# Designing a minibinder against an ArsR family regulator

Target, an ArsR family transcriptional regulator from Desulfurococcaceae: MVEDLLKSTEGLENVMADVLRVLYVCMGSLWLSELISEYRVFVEALGGVPASEDDVRRAIDKLSEMGLVSVREGIRATMSQEGEKTYLVSLKLSSQQLSLLRNDLKISKYRDLWRYYLKTT

Starting design, a 71-residue minibinder: SRGIMIELMEQELDREEALDKMIEIVKERAEKNGNEEEAEEVIEWIEEALDDLDDEIAYGNALSLFRRFIA

The two are predicted to dock like this:
Amino acid sequence: MVEDLLKSTEGLENVMADVLRVLYVCMGSLWLSELISEYRVFVEALGGVPASEDDVRRAIDKLSEMGLVSVREGIRATMSQEGEKTYLVSLKLSSQQLSLLRNDLKISKYRDLWRYYLKTT
Amino acid sequence: SRGIMIELMEQELDREEALDKMIEIVKERAEKNGNEEEAEEVIEWIEEALDDLDDEIAYGNALSLFRRFIA
Repeated sequence: MVEDLLKSTEGLENVMADVLRVLYVCMGSLWLSELISEYRVFVEALGGVPASEDDVRRAIDKLSEMGLVSVREGIRATMSQEGEKTYLVSLKLSSQQLSLLRNDLKISKYRDLWRYYLKTT
Repeated sequence: SRGIMIELMEQELDREEALDKMIEIVKERAEKNGNEEEAEEVIEWIEEALDDLDDEIAYGNALSLFRRFIA
């Protein structure tokens, strides 16, 4: 259940929740390397210690098994012409589940952080 | 920038509305920064995603290039 994941504070469930949060703030889809990078930024911005890349990959696999994300092989576009064969990770949440993320406290804190920096830069 | 992504996220746009707004933002940035050639390429990718809203790869690429352009 997404509700239970969003309440977690430790372990793989917390990594899974933060992956969902990161996908949400990035408009629902991220290529694998982007997801790993944005996950680290998200966790560090909120004062935490990011899990290992292996733990993030395990969290993504579990979310896919639960049907909460899709993982699709594709060609990532680049401005340098050569695409990269890699994986796209996309949210597969219902409208009700998305509303839980909209109201999520970590997302709210992350949003307030970036609103502050926008005003001062 | 992540601030722009968060502002888009808060508008609760459907996919088509989000892609249209991204084009608007790309054009505004290009006018300010003068990187119109790069902007045209990003818009082409966003338009490809608009052509088939069910194409997840196209949507993922539109988002990826948009985020890179506004970074």

The site includes a hydrophobic patch at target Y24, V25, C26 and M27, the acidic pair E34 and E38, strands bearing W31, R72 and L88, and a loop of A77, T78 and M79. Binder helix 1 reaches from the hydrophobic patch to target Y110, R111 and W114, helix 3 meets the loop, and helix 4 spans the strands, loop and acidic pair.

All structures and binding effects here, however plausible, are computed rather than measured. Each candidate is made from the running best and compared with it.

## Helix 1 and the flanks of helix 4

What does M9L/R68A do? Binder M9 rests on target Y24 and V25, while binder R68 only grazes target T78 and M79.

Prediction: The candidate ranks higher and becomes the running best, so both mutations carry forward. L9 keeps the methionine's partners, and A68 has no lasting contact. Leucine may fill the patch with less flexibility, or shedding a little-used arginine may help, but the effects cannot be separated.

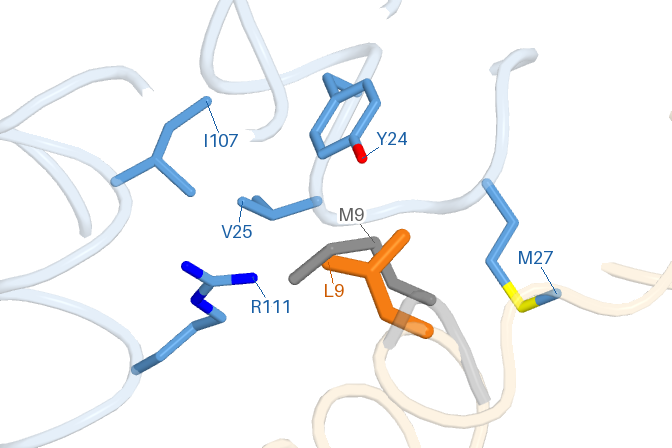
M9L near target Y24, V25 and M27, with the old side chain gray, the new one orange and target residues blue. Only one of the repeated predictions is pictured each time, with dashes for its possible hydrogen bonds; a bond that most other predictions lack is treated as absent in the text.

How does E12Q/L63V compare? Binder E12 lies at the fringe of target R102 in this model, and binder L63 leans on target M27.

Prediction: The ranking is about the same, and the running best stays. Q12 lies against target R102 and V63 still reaches target M27, suggesting that neither the charge at 12 nor the longer side chain at 63 is essential.

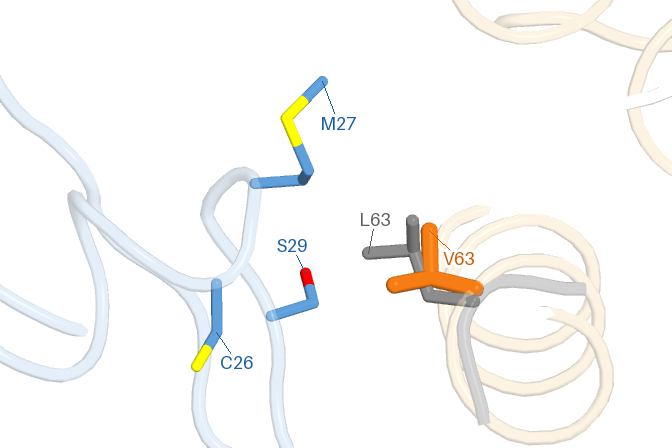
L63V beside target C26, M27 and S29.

What happens with L9T/E56R? Binder L9 covers target Y24 and V25, and binder E56 skims target S29, R72, L88 and S90.

Prediction: The calculation strongly disfavors the pair. T9 hardly reaches target Y24, and R56 brings a positive charge close to target R72. Lost hydrophobic packing and charge repulsion are both plausible causes.

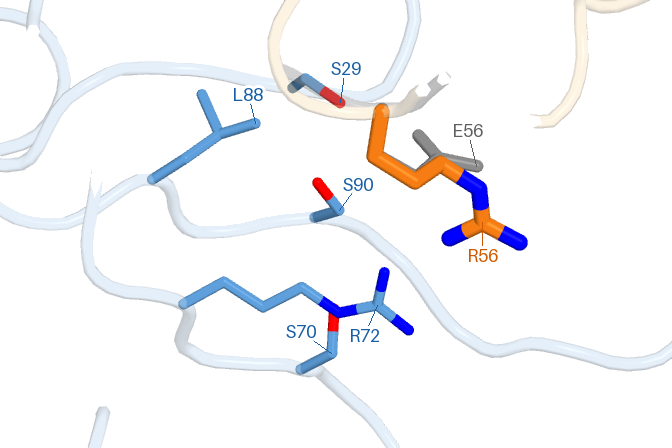
E56R among target S29, R72, L88 and S90.

## The target's strands and acidic pair

Where does E38A/I57M rank? Binder E38 lies against target M79, and binder I57 sits on target W31 and L88.

Prediction: It ranks lower. A38 nearly loses target M79, while M57 keeps the isoleucine's partners and also reaches target R72 and G74. The wider reach may not repay the lost packing, or flexible methionine may itself be a cost.

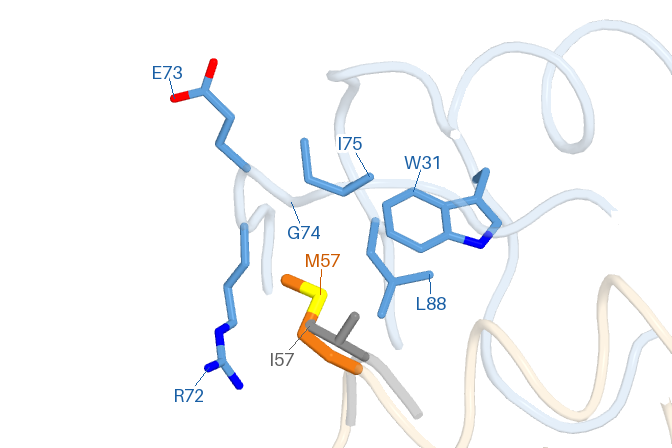
I57M with target W31, R72, G74 and L88.

What is the effect of R67F? Binder R67 forms salt bridges with target E34 and E38.

Prediction: Predicted binding is reduced. F67 settles against target C26, but a neutral ring cannot pair with glutamates. The new packing probably fails to replace the charge attraction.

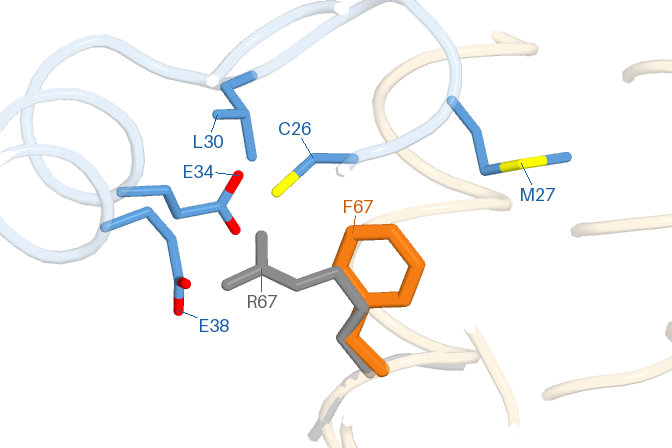
R67F near target C26, E34 and E38.

Does E56Q make a difference? Binder E56 makes only glancing contact with target S29, R72, L88 and S90.

Prediction: Predicted binding is essentially unchanged, and the mutation is not kept. Q56 hydrogen-bonds to target S29 and S90. At this apparently peripheral position, the new bonds may merely replace bonds to water.

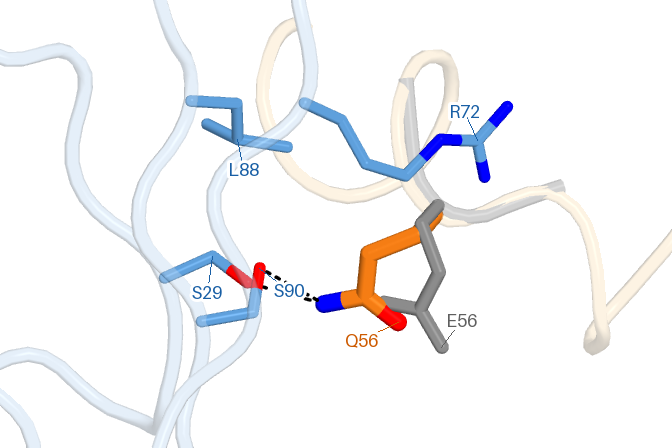
E56Q facing target S29, R72, L88 and S90.

How does N61M fare? Binder N61 hydrogen-bonds to target W31 and the backbone of target I75 and A77, and nestles against target W31, R76 and A77.

Prediction: This candidate ranks far worse. M61 still touches target R76 and A77, but the amide's hydrogen bonds are gone, and binder W45 and L65 lose hold of target A77. Despite new hydrogen bonds from binder G60 and S64, the result suggests that asparagine's short, polar side chain anchors this region.

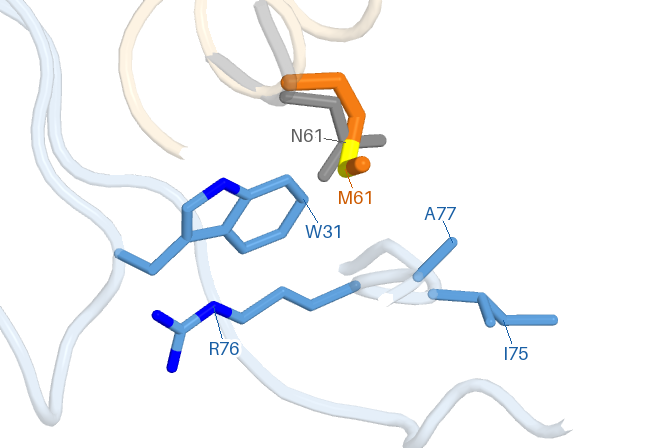
N61M beside target W31, I75, R76 and A77.

## Around target M27 and M79

What follows from M5K? Binder M5 is tucked against target C26 and M27.

Prediction: The mutation is disfavored by the calculation. K5 gives up that packing for a salt bridge with target E38, while binder R67 loses its own bridge to that residue. The likely cost is trading a hydrophobic contact for a charge pair the binder already had.

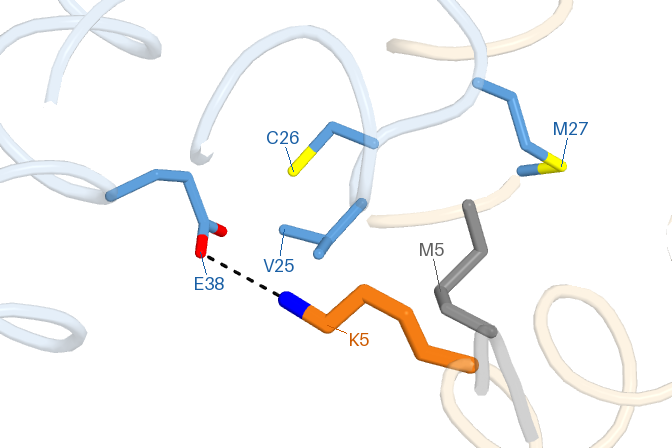
M5K near target C26, M27 and E38.

What about E38L/L65A? Binder E38 touches target M79, and binder L65 lies along target A77, T78 and M79.

Prediction: The pair ranks worse. Neither L38 nor A65 keeps a steady hold on the target. Alanine is probably too short to reach the loop, though the change at 38 may contribute too.

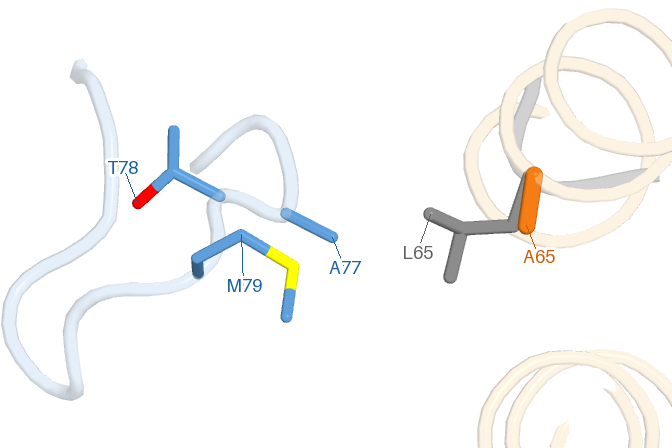
L65A opposite target A77, T78 and M79.

How does the calculation treat A18L? Binder A18, on helix 2, just brushes target M27.

Prediction: Predicted binding is improved, and A18L joins M9L/R68A in the running best. L18 presses on target M27, and binder L9 now reaches target M27 and R111 as well. Binder L8 and M22 lose contact with that methionine, and binder R67 loses its bridge to target E38. The larger side chain plausibly gives the methionine a better-fitting hydrophobic surround.

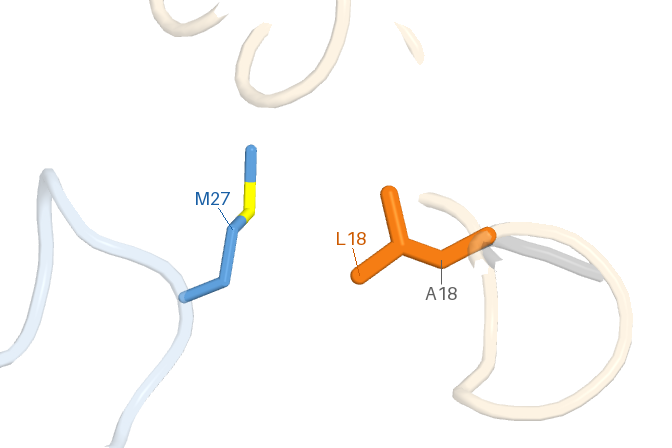
A18L next to target M27.

## Helix 1 and target R115 and L118

What does E7M/E10F bring? Binder E7 rests on target L118, and binder E10 forms a salt bridge with target R115.

Prediction: The candidate ranks lower. M7 meets target M27, F10 finds no steady partner, and binder R2 loses target E38, V41 and W114. With binder M5 now on target W114 and L118, helix 1 appears to have shifted, perhaps because the added hydrophobic residues compete with its original binding face.

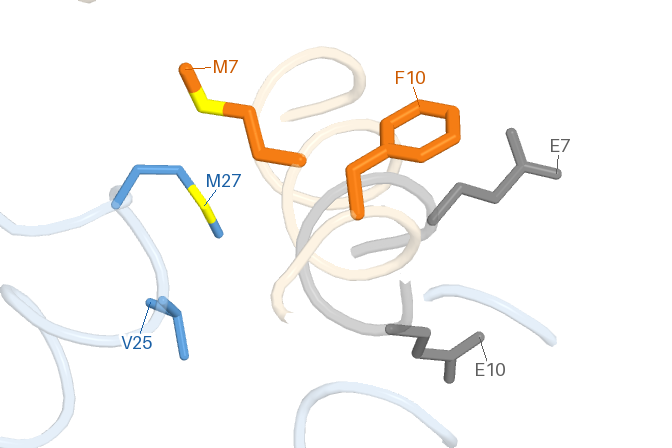
E7M/E10F near target V25 and M27, with the old binder laid onto the new pose.

How does E7G compare? It removes the binder side chain that leans on target L118.

Prediction: The calculation shows no clear preference, so E7 stays. G7 makes no lasting contact, which suggests that the touch on target L118 is worth little.

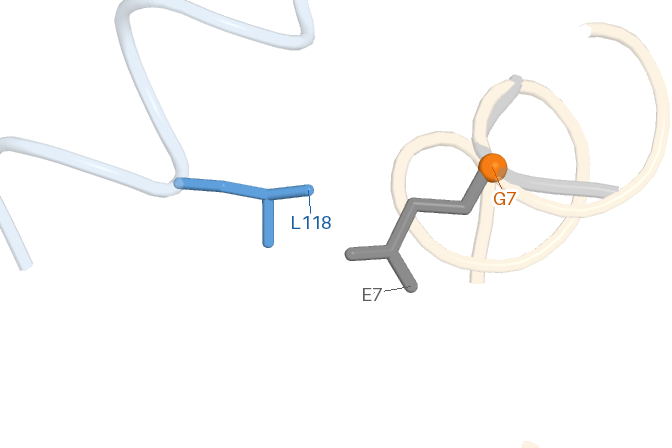
E7G near target L118.

## Helices 3 and 4 along the loop and strands

What results from E41T/L65Y? Binder E41 sits against target M79, and binder L65 covers target A77, T78 and M79.

Prediction: Predicted binding is reduced. T41 loses steady contact, while Y65 lies on target A77 and M79 and hydrogen-bonds to the backbone of target T78. The bulky ring may fit the loop less well than leucine, but this candidate alone cannot assign the cause.

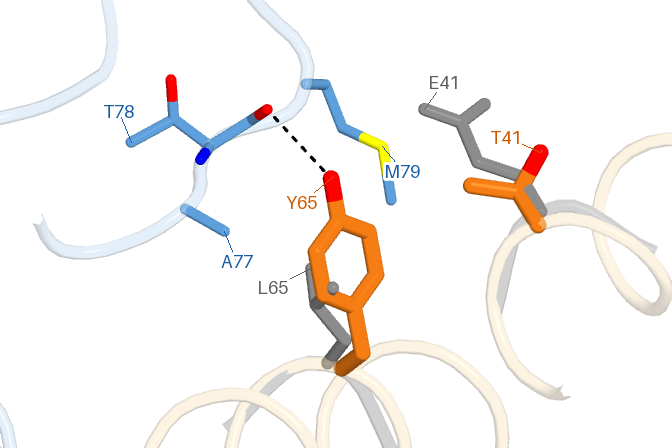
L65Y/E41T at target A77, T78 and M79.

And E41T/E56D? Binder E41 contacts target M79, while binder E56 skirts target S29, L88 and S90.

Prediction: This pair ranks level with the running best and is not adopted. T41 reaches target M79 this time, and D56 forms a salt bridge with target K92, with no evident gain. Since threonine is tolerated here, L65Y is the likelier cause of the previous drop.

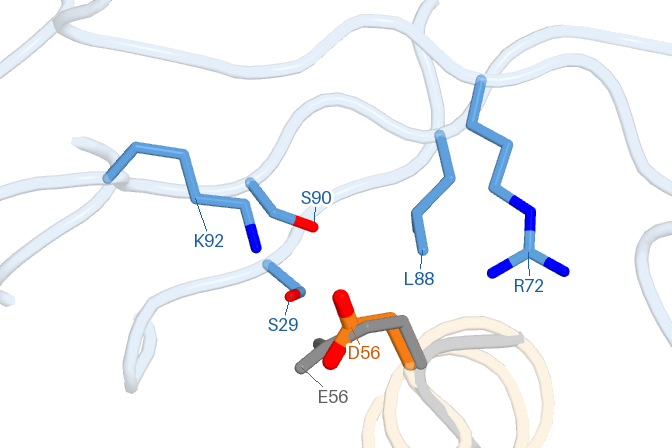
E56D with target S29, L88, S90 and K92.

Where does E7H/I57V stand? Binder E7 touches target L118, and binder I57 lies on target W31, R72 and L88.

Prediction: The ranking barely moves, and neither mutation is kept. H7 has no steady partner, and V57 retains only target W31. The tryptophan may therefore be the contact that counts at 57.

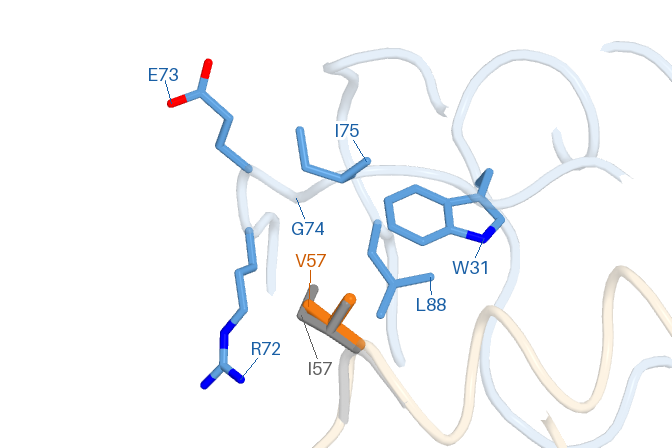
I57V near target W31, R72 and L88.

What does E56S do? It shortens the binder glutamate that lightly touches target S29, L88 and S90.

Prediction: Predicted binding is about the same, so the running best stands. S56 hydrogen-bonds to target R72. As with glutamine and aspartate, a new polar contact at this edge seems to add little.

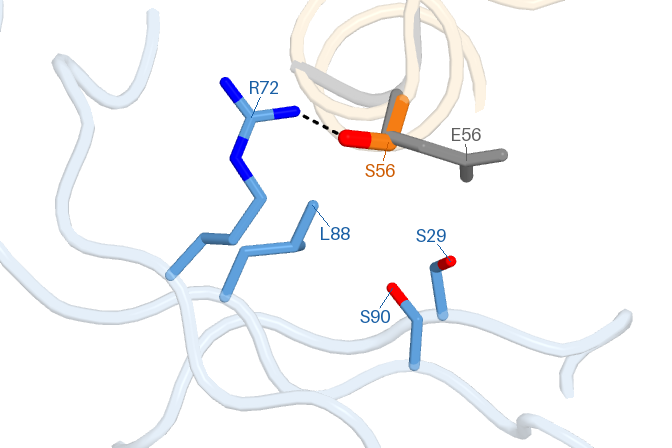
E56S beside target S29, R72, L88 and S90.

How does E56M/R67Y rank? Binder E56 is only loosely engaged with target S29, L88 and S90, and binder R67 pairs with target E34.

Prediction: It ranks much lower. M56 remains marginal, while Y67 swaps the salt bridge for a hydrogen bond to the backbone of target C26, and binder I6 loses target Y110. Given the result for R67F, losing the arginine is the likelier cause, although M56 may add to the damage.

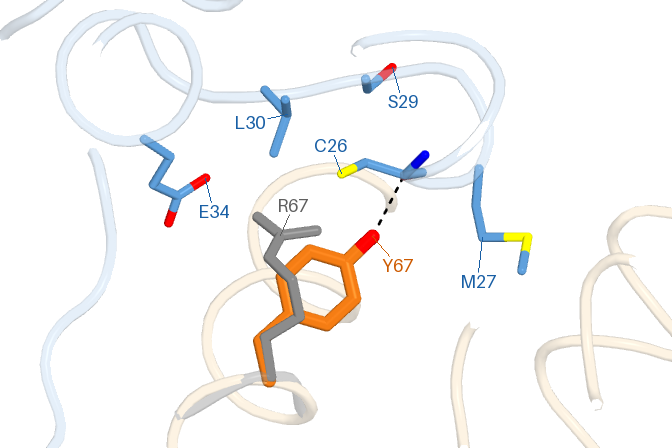
R67Y near target C26, M27 and E34.

What is the outcome of E41I? Binder E41 lies alongside target M79.

Prediction: The mutation is neither favored nor disfavored, and it is not kept. I41 makes the same contact, so the glutamate's carbon chain may already supply what the methionine needs.

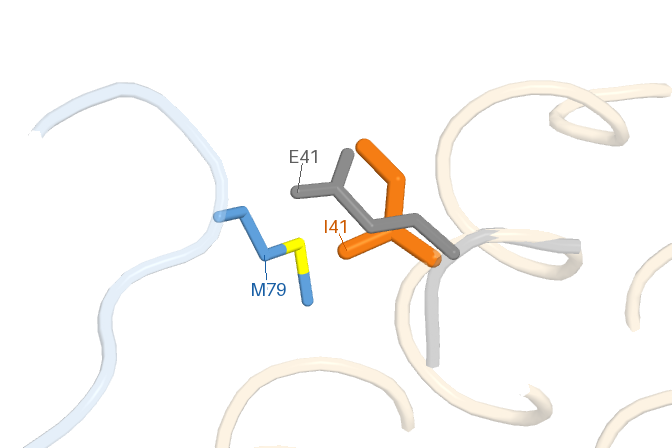
E41I next to target M79.

## What this target wants from a binder

The overall best design carries M9L/A18L/R68A and ranks higher than the start, with a confidently predicted interface.

Final design: SRGIMIELLEQELDREELLDKMIEIVKERAEKNGNEEEAEEVIEWIEEALDDLDDEIAYGNALSLFRAFIA

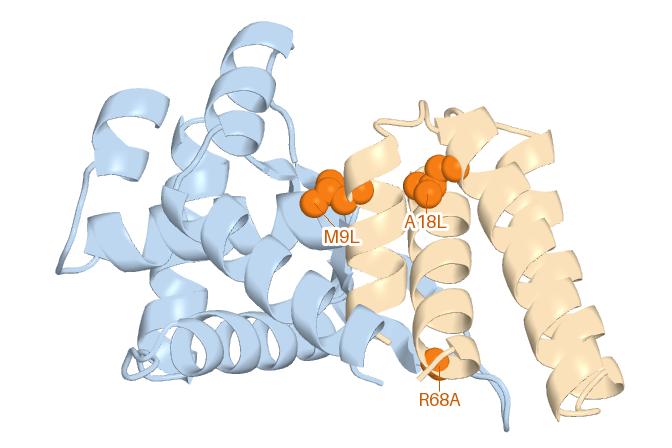
The final complex, target pale blue and binder pale orange, with side chains that differ from the start as orange spheres.

The predictions favor hydrophobic side chains around target Y24, V25 and M27, supplied by binder M5, L9 and L18. They also favor precise polar partners: binder N61 for target W31 and the nearby backbone, and binder R67 for target E34. Single mutations support the choices at 5, 18, 61 and 67, whereas L9 is tested only in pairs. Paired mutations also point to a medium-sized aliphatic residue such as binder L65 against the loop of target A77, T78 and M79. Binder R2 and I6 hold target W114 in the final model, but are never varied.

Binder positions 7, 12, 41, 56, 57 and 63 accept some substitutions, and extra polar contacts at 56 bring no predicted gain. The calculation argues against lysine at 5, methionine at 61 and aromatic rings at 67. Less certainly, it discourages threonine at 9, arginine at 56 beside target R72, alanine or tyrosine at 65, replacing binder E38, and making positions 7 and 10 hydrophobic together.